# Mutations in a minibinder directed at a DUF6883 protein

The target was a DUF6883 domain-containing protein from the Terrabacteria group.

Target sequence: MNAPARLEFPIAKAQYLFSSAAEAGVGGDKQKFWREVMGFESPEAIRDAIIAQISLELLQPVGQNDYGERYQAIILVTGRSGVSWQIRTGWIVLFGEDIARFVTAFPQRFGRQQ

Its site combined helical residues (Asp29, Lys32, Phe33, Glu36, Val37), strand residues (Gly82 to Trp85, Pro107) and loop residues (Gly39, Ser81, Arg109, Phe110). The binder was a helical protein of 66 residues that met this surface through its first and third helices.

Starting binder sequence: SAEAAYEAMQELAFATFMRLHDLLKAGEIDRAERVNNEFVALLERLGYEGRRQRNIANFRKLKARQ

The predicted pose of the binder on its target:
């Protein structure tokens, strides 16, 4: 079977999104997006919001890297602030596995809902 | 091209919204409203109605948070 059978979202990846502001220095916009604009107050809140919108059926293959098959899905996420934004999520299915593991997420432009 | 214009609009939407956040955080409410109104009008002229409505709702939420 080539399609993933389940999703996993390691909390460390949510922690990175929540804390990525520390790495942004000059460009602070990513820090501001998740914590200030969307109003997420914890890594767990980001993870839960993404998991609530994602499903296996939304995953589209986008090629391989050295470690596995990459997938993406664009989902509409509403933050604690009530702001809603299209989010591009990236996932990896490591060679030999059937689990799509969350890699990263960032605000998507207009997506399909123009 | 149409795809290049679409991608440019996507970048503009994100940059504009982050600018709105900065203006509101600095207490520049009237300026933020003018920037938002101009962008919403641009979205209307270009026919991006879904984005236009989402921007209106999002800005209201962003203001309420500040």
């Amino acid at each position: 079977m080539n399609a993933p059978a389940r999703l996993e979202f390691p909390i460390a990846k949510a922690q990175y999104l929540f804390s990525s502001a520390a790495e942004a220095g000059v460009g602070g916009d990513k820090q501001k997006f998740w914590r200030e604009v969307m109003g997420f107050e914890s890594p767990e809140a980001i993870r839960d919001a993404i998991i609530a919108q994602i499903s296996l059926e939304l995953l589209q293959p986008v090629g391989q890297n050295d470690y596995g098959e990459r997938y993406q899905a664009i989902i509409l996420v509403t933050g604690r602030s009530g702001v809603s934004w299209q989010i591009r999520t990236g996932w990896i299915v490591l060679f030999g596995e059937d689990i799509a593991r969350f890699v990263t997420a960032f605000p998507q432009r207009f997506g399909r809902q123009q | 091209s149409a795809e290049a214009a679409y991608e440019a609009m996507q970048e503009l939407a994100f940059a504009t919204f982050m600018r709105l956040h900065d203006l509101l955080k600095a207490g520049e409410i009237d300026r933020a409203e003018r920037v938002n109104n101009e962008f919403v009008a641009l979205l209307e002229r270009l026919g991006y109605e879904g984005r236009r409505q989402r921007n209106i709702a999002n800005f209201r939420k962003l203001k309420a948070r500040q």

All structures and binding outcomes described here were predicted by computation, not measured. Each mutant of the binder was compared with its parent, the best design up to that point.

## Glutamate in place of Gln10, arginine in place of Ala15

In the binder's first helix, Gln10 lay against target Arg109 and Phe110, while Ala15 made no lasting contact. For predicted binding, glutamate and arginine at these positions were beneficial, and both were carried forward.

Glu10 still touched target Arg109, and Arg15 found no steady partner. An acid may have suited the positive charge of Arg109, but neither mutation was tested alone.

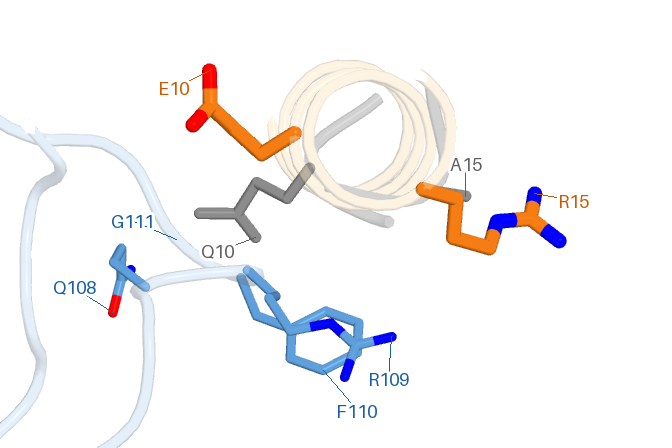
Glutamate in place of Gln10 and arginine in place of Ala15, with old side chains gray, new ones orange and target Gln108 to Gly111 blue. In every panel, a dashed line is a polar contact in that particular model; the text goes by what most predictions agree on, which may be fewer bonds.

## Methionine in place of Arg51

Arg51, in the binder's third helix, only grazed target Trp85. For the methionine mutant, predicted affinity fell far below that of the parent, which was retained.

Met51 made no persistent contact, and binder Asp22 no longer sat near target Asp29. These changes did not explain so large a loss.

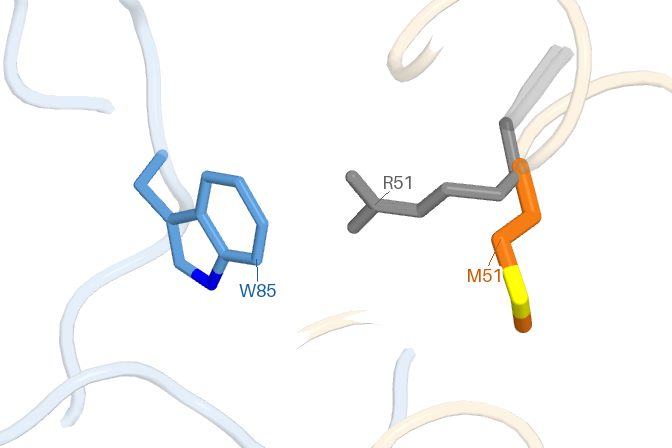
Methionine in place of Arg51, with target Trp85.

## Glutamate in place of Tyr6, leucine in place of Arg51

Tyr6, early in the binder's first helix, rested on target Gly111, and Arg51 brushed target Trp85. The predicted binding outcome for glutamate and leucine at these positions was a loss, so the parent stood.

Neither new residue kept in touch with the target. Losing the tyrosine's packing may have mattered, but replacing Arg51 had already been costly by itself.

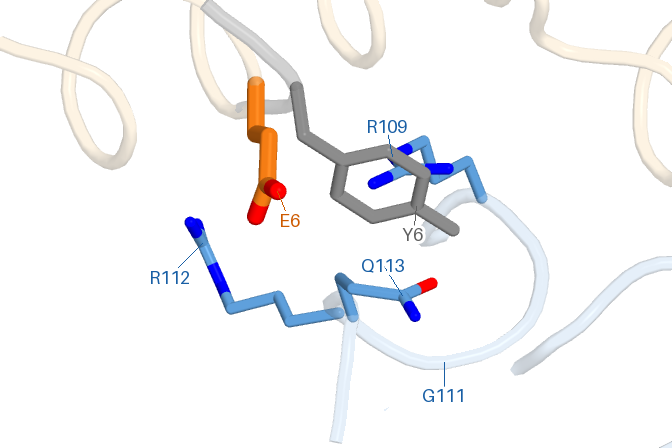
Glutamate in place of Tyr6, with target Arg109 and Gly111 to Gln113.

## Tyrosine in place of Glu7, asparagine in place of Ala13

Along the first helix, Glu7 lightly touched target Arg109 and Phe110, and Ala13 skimmed target Trp85. Here tyrosine and asparagine lowered predicted binding, and neither was kept.

Tyr7 just reached target Arg88, while Asn13 remained at the fringe of Trp85. Removing an acid near an arginine, or setting a polar side chain of low helix propensity beside an aromatic ring, could have been responsible.

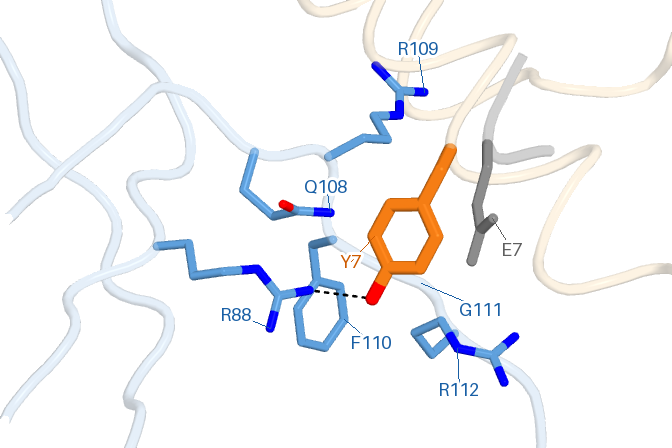
Tyrosine in place of Glu7, with target Arg88 and Gln108 to Arg112.

## Leucine in place of Phe17

Phe17, in the first helix, pressed against a hydrophobic patch formed by target Val37, Val83 and Trp85. Leucine appeared beneficial to modelled binding, and this mutant became the parent.

Leu17 contacted target Phe33, Val37 and Trp85. Binder Ala13 and Leu62 also settled onto target Trp85 and Val83, respectively, and binder Asp22 left the vicinity of the like-charged target Asp29. A smaller side chain that was still nonpolar probably let both helices fit more closely.

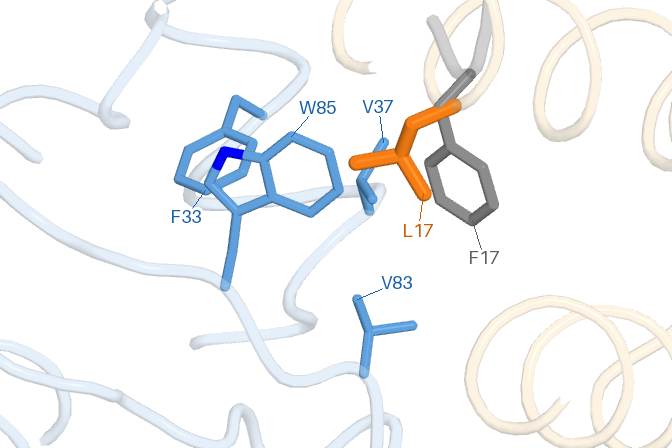
Leucine in place of Phe17, with target Phe33, Val37, Val83 and Trp85.

## Glutamate in place of Asp22, glutamine in place of Arg54

Asp22 of the first helix formed a salt bridge with target Lys32, and Arg54 of the third grazed target Leu76 and Ser84. For predicted binding, glutamate and glutamine were essentially inconsequential, and the parent was retained.

Glu22 preserved the bridge but approached target Glu36. Gln54 hydrogen-bonded to the backbone of target Ser84 and, along with binder Arg51, leaned on target Trp85. Repulsion between the acids may have offset the added contacts.

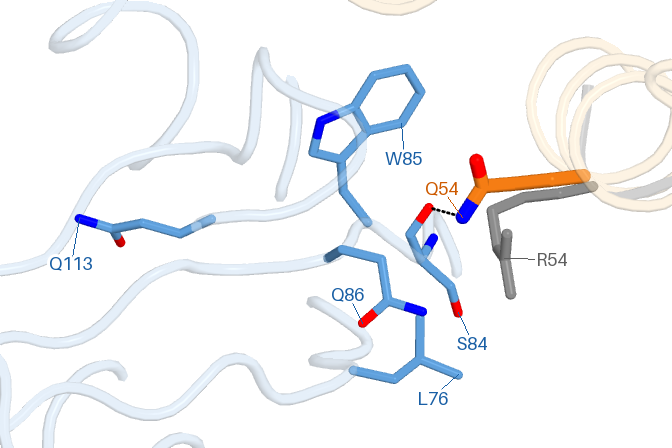
Glutamine in place of Arg54, with target Leu76, Ser84 and Trp85.

## Phenylalanine in place of Glu7, threonine in place of Asp22

Binder Glu7 now rested on target Phe110, and Asp22 paired with target Lys32. For the mutant carrying phenylalanine and threonine, predicted affinity fell, and it was set aside.

Phe7 spread across target Phe110, Gly111 and Arg112, and binder Arg54 met target Leu76, but Thr22 had no stable contact. The extra packing may have been worth less than the lost salt bridge.

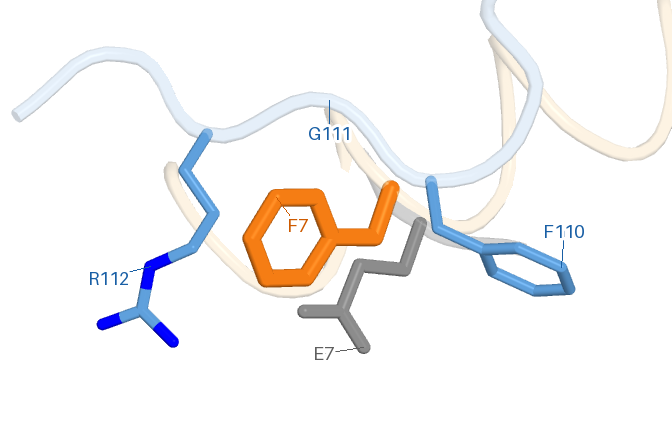
Phenylalanine in place of Glu7, with target Phe110, Gly111 and Arg112.

## Arginine in place of both Glu3 and Tyr6

Near the binder's amino terminus, neither Glu3 nor Tyr6 consistently touched the target in this parent. The computed binding outcome for arginine at both positions was a large loss, and the parent stood.

The mutant could not be placed reliably on the target. Added positive charge might have repelled the target loop bearing Arg109 and Arg112, although no contacts established this.

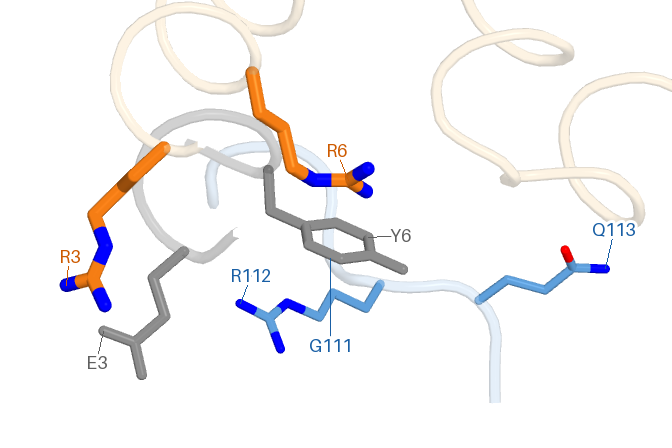
Arginine in place of Glu3 and Tyr6, with target Gly111, Arg112 and Gln113.

## Valine in place of Phe14, leucine in place of Arg65

Phe14, midway along the first helix, nestled among target Phe33, Trp85, Pro107 and Arg109, while Arg65, ending the third, touched target Ser81. Here valine and leucine sharply lowered predicted binding and were discarded.

No dependable arrangement of the complex emerged. Valine was probably too short to fill the ring's space, though the mutation at position 65 may have contributed.

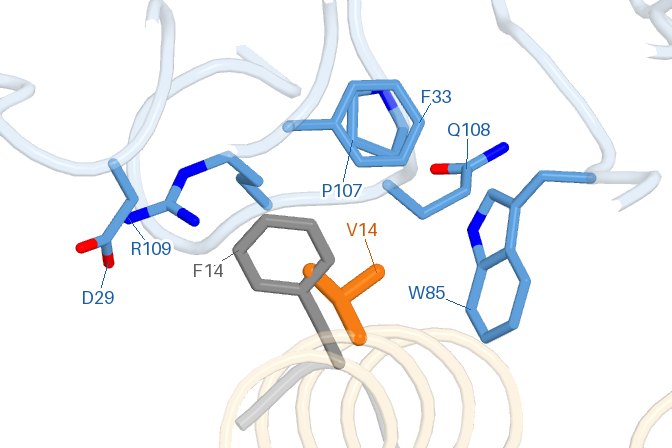
Valine in place of Phe14, with target Phe33, Trp85, Pro107 and Arg109.

## Isoleucine in place of Arg51, alanine in place of Lys61

In the third helix, Arg51 now had no steady partner, and Lys61 lay on target Gly82. Isoleucine and alanine together appeared beneficial to predicted binding, and both were carried forward.

Ile51 also lacked a lasting contact, whereas Ala61 met target Gly82 and Val83. Binder Leu17 gained target Val83 and binder Arg54 gained target Trp85, from which Ala13 eased away. The small, helix-favoring alanine may have allowed a closer approach to the strand, but its effect could not be separated from that of isoleucine.

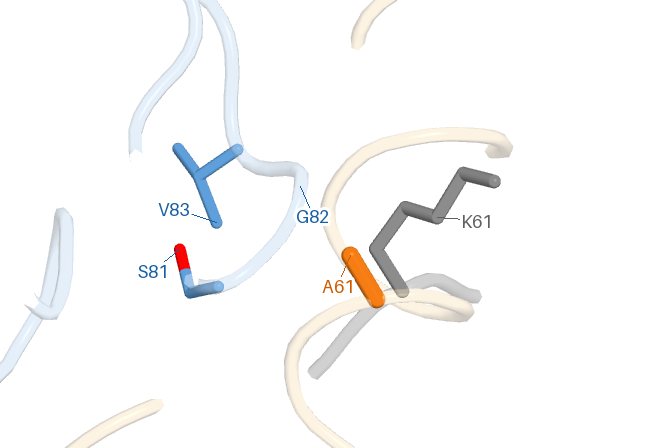
Alanine in place of Lys61, with target Ser81, Gly82 and Val83.

## Methionine in place of Arg54

Binder Arg54 lay against target Trp85 in the new parent. For predicted binding, methionine was harmful, so arginine stayed.

Met54 touched the same tryptophan, which suggested that packing alone was insufficient. Arginine's positive charge may have interacted favorably with the aromatic ring.

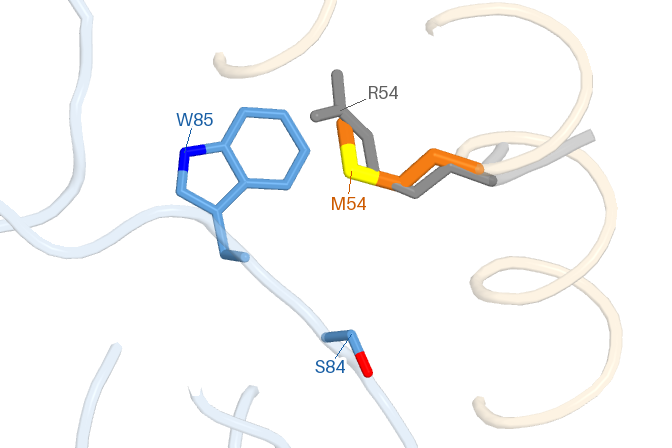
Methionine in place of Arg54, with target Ser84 and Trp85.

## Lysine in place of Leu17

Binder Leu17 sat among target Val37, Val83 and Trp85. For the lysine mutant, predicted affinity fell steeply relative to the parent, and leucine was retained.

The mutant's position on the target was uncertain. The likely cause was the cost of burying a charge in a patch that had accommodated only nonpolar residues, phenylalanine and leucine.

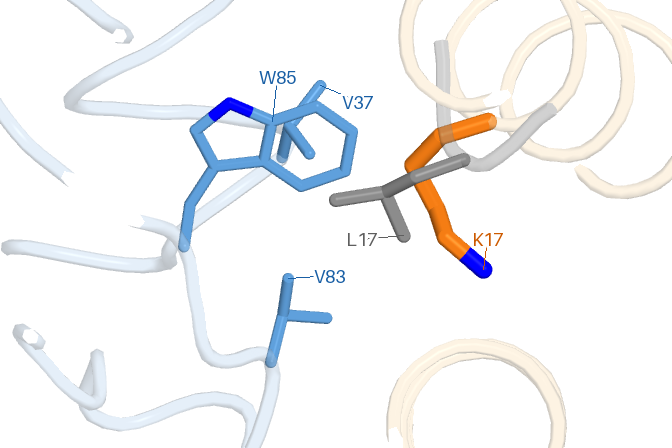
Lysine in place of Leu17, with target Val37, Val83 and Trp85.

## Tryptophan in place of Ala13, arginine in place of Phe14

Binder Ala13 brushed target Trp85, and Phe14 contacted target Phe33, Trp85, Pro107 and Arg109. The predicted binding outcome for tryptophan and arginine was a large loss, and neither was kept.

Trp13 leaned on target Trp85. Arg14 formed a salt bridge and a backbone hydrogen bond with target Asp29 and touched Lys30, Phe33 and Trp85. However, binder Glu11 traded its bridge to target Arg109 for proximity to Asp29, and Leu17 lost target Val37. The new contacts apparently came at the price of shifting the interface.

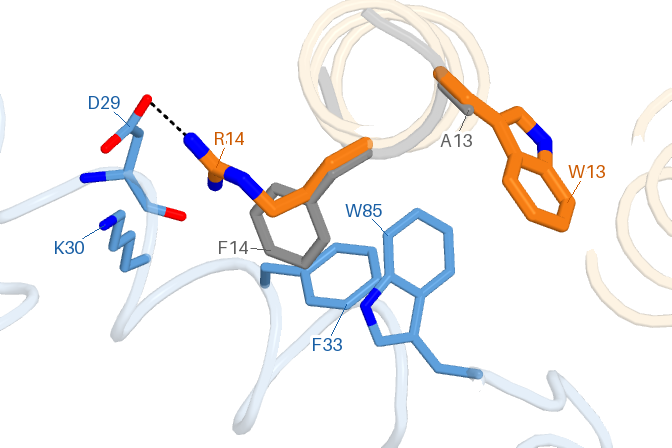
Tryptophan in place of Ala13 and arginine in place of Phe14, with the parent laid onto the new pose beside target Asp29, Lys30, Phe33 and Trp85.

## Arginine in place of Glu7, glutamine in place of Phe14

Binder Glu7 touched target Phe110, and Phe14 occupied its site beside target Phe33 and Trp85. Here arginine and glutamine greatly lowered computed binding, and the parent stood.

No trustworthy binding geometry was obtained. Glutamine was probably a poor substitute for an aromatic ring, and Arg7 may also have repelled target Arg109.

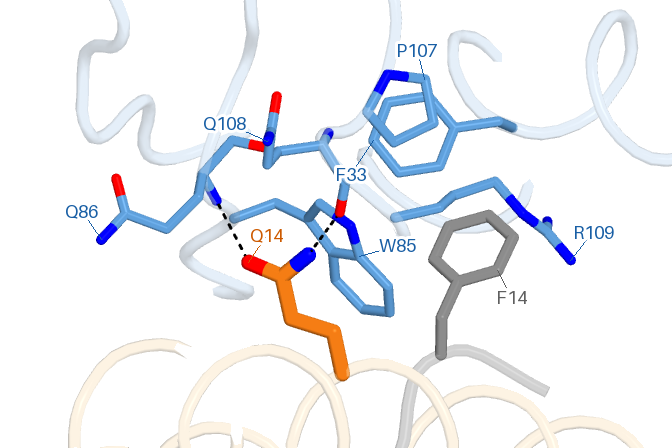
Glutamine in place of Phe14, with target Phe33, Trp85, Pro107 and Arg109.

## Tyrosine in place of Met18, glutamine in place of Asn58

Met18 of the first helix lay across target Asp29, Lys32 and Val37. Asn58 of the third touched target Val83 and hydrogen-bonded to the Ser84 backbone. Tyrosine and glutamine appeared severely detrimental to predicted binding and were dropped.

The modelled complex was too uncertain to interpret. A rigid ring may have crowded the target helix, or the longer amide may have missed its hydrogen bond.

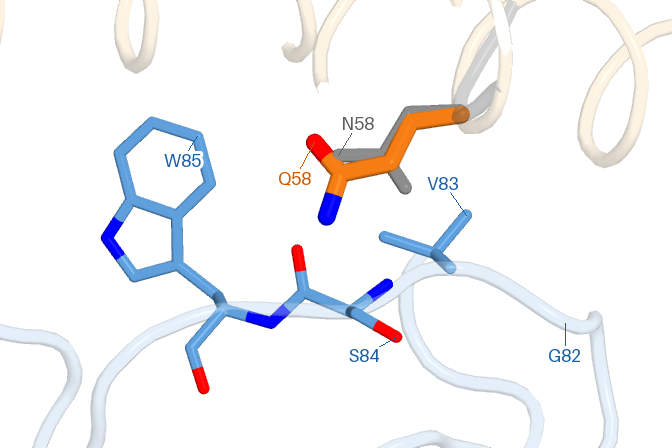
Glutamine in place of Asn58, with the mutant laid onto the parent's pose beside target Gly82 to Trp85.

## Tyrosine in place of Phe14, valine in place of Arg15

Binder Phe14 met target Phe33, Trp85, Pro107 and Arg109, and binder Arg15 sat near the like charge of Arg109. For predicted binding, tyrosine and valine were of little consequence, and the parent was retained.

Tyr14 kept the same partners, while Val15 scarcely reached target Arg109. Preserving the aromatic ring probably preserved the fit.

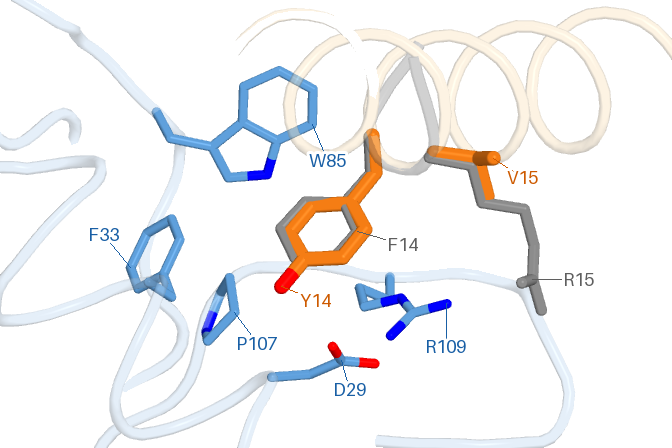
Tyrosine in place of Phe14 and valine in place of Arg15, with target Phe33, Trp85, Pro107 and Arg109.

## The resulting design and the target's preferences

The best design carried Glu10, Arg15, Leu17, Ile51 and Ala61, and was predicted to bind far better than the starting binder, with a confidently modelled interface.

Final binder sequence: SAEAAYEAMEELAFRTLMRLHDLLKAGEIDRAERVNNEFVALLERLGYEGIRQRNIANFRALKARQ

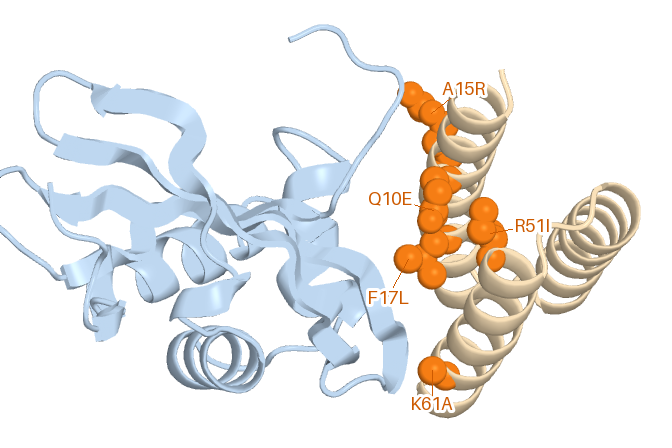
The whole final complex, with the target pale blue, the binder pale orange and side chains that differ from the start as orange spheres.

The predictions favored a nonpolar center on the binder's first helix: an aromatic ring at position 14 against target Phe33, Trp85 and Pro107, and leucine at 17 against target Val37, Val83 and Trp85. Charged residues flanked it, with binder Glu11, Asp22 and Lys25 bridging to target Arg109, Lys32 and Glu36, although positions 11 and 25 were never varied. On the third helix, the predictions favored arginine over methionine at 54, and alanine at 61 together with isoleucine at 51.

They disfavored lysine at binder position 17 and, in an earlier parent, methionine at 51. Paired mutations, whose individual effects remained unresolved, also argued against removing the ring at 14, enlarging Met18 and Asn58 together, giving up the acids at 7 and 22, and adding arginines near the amino terminus.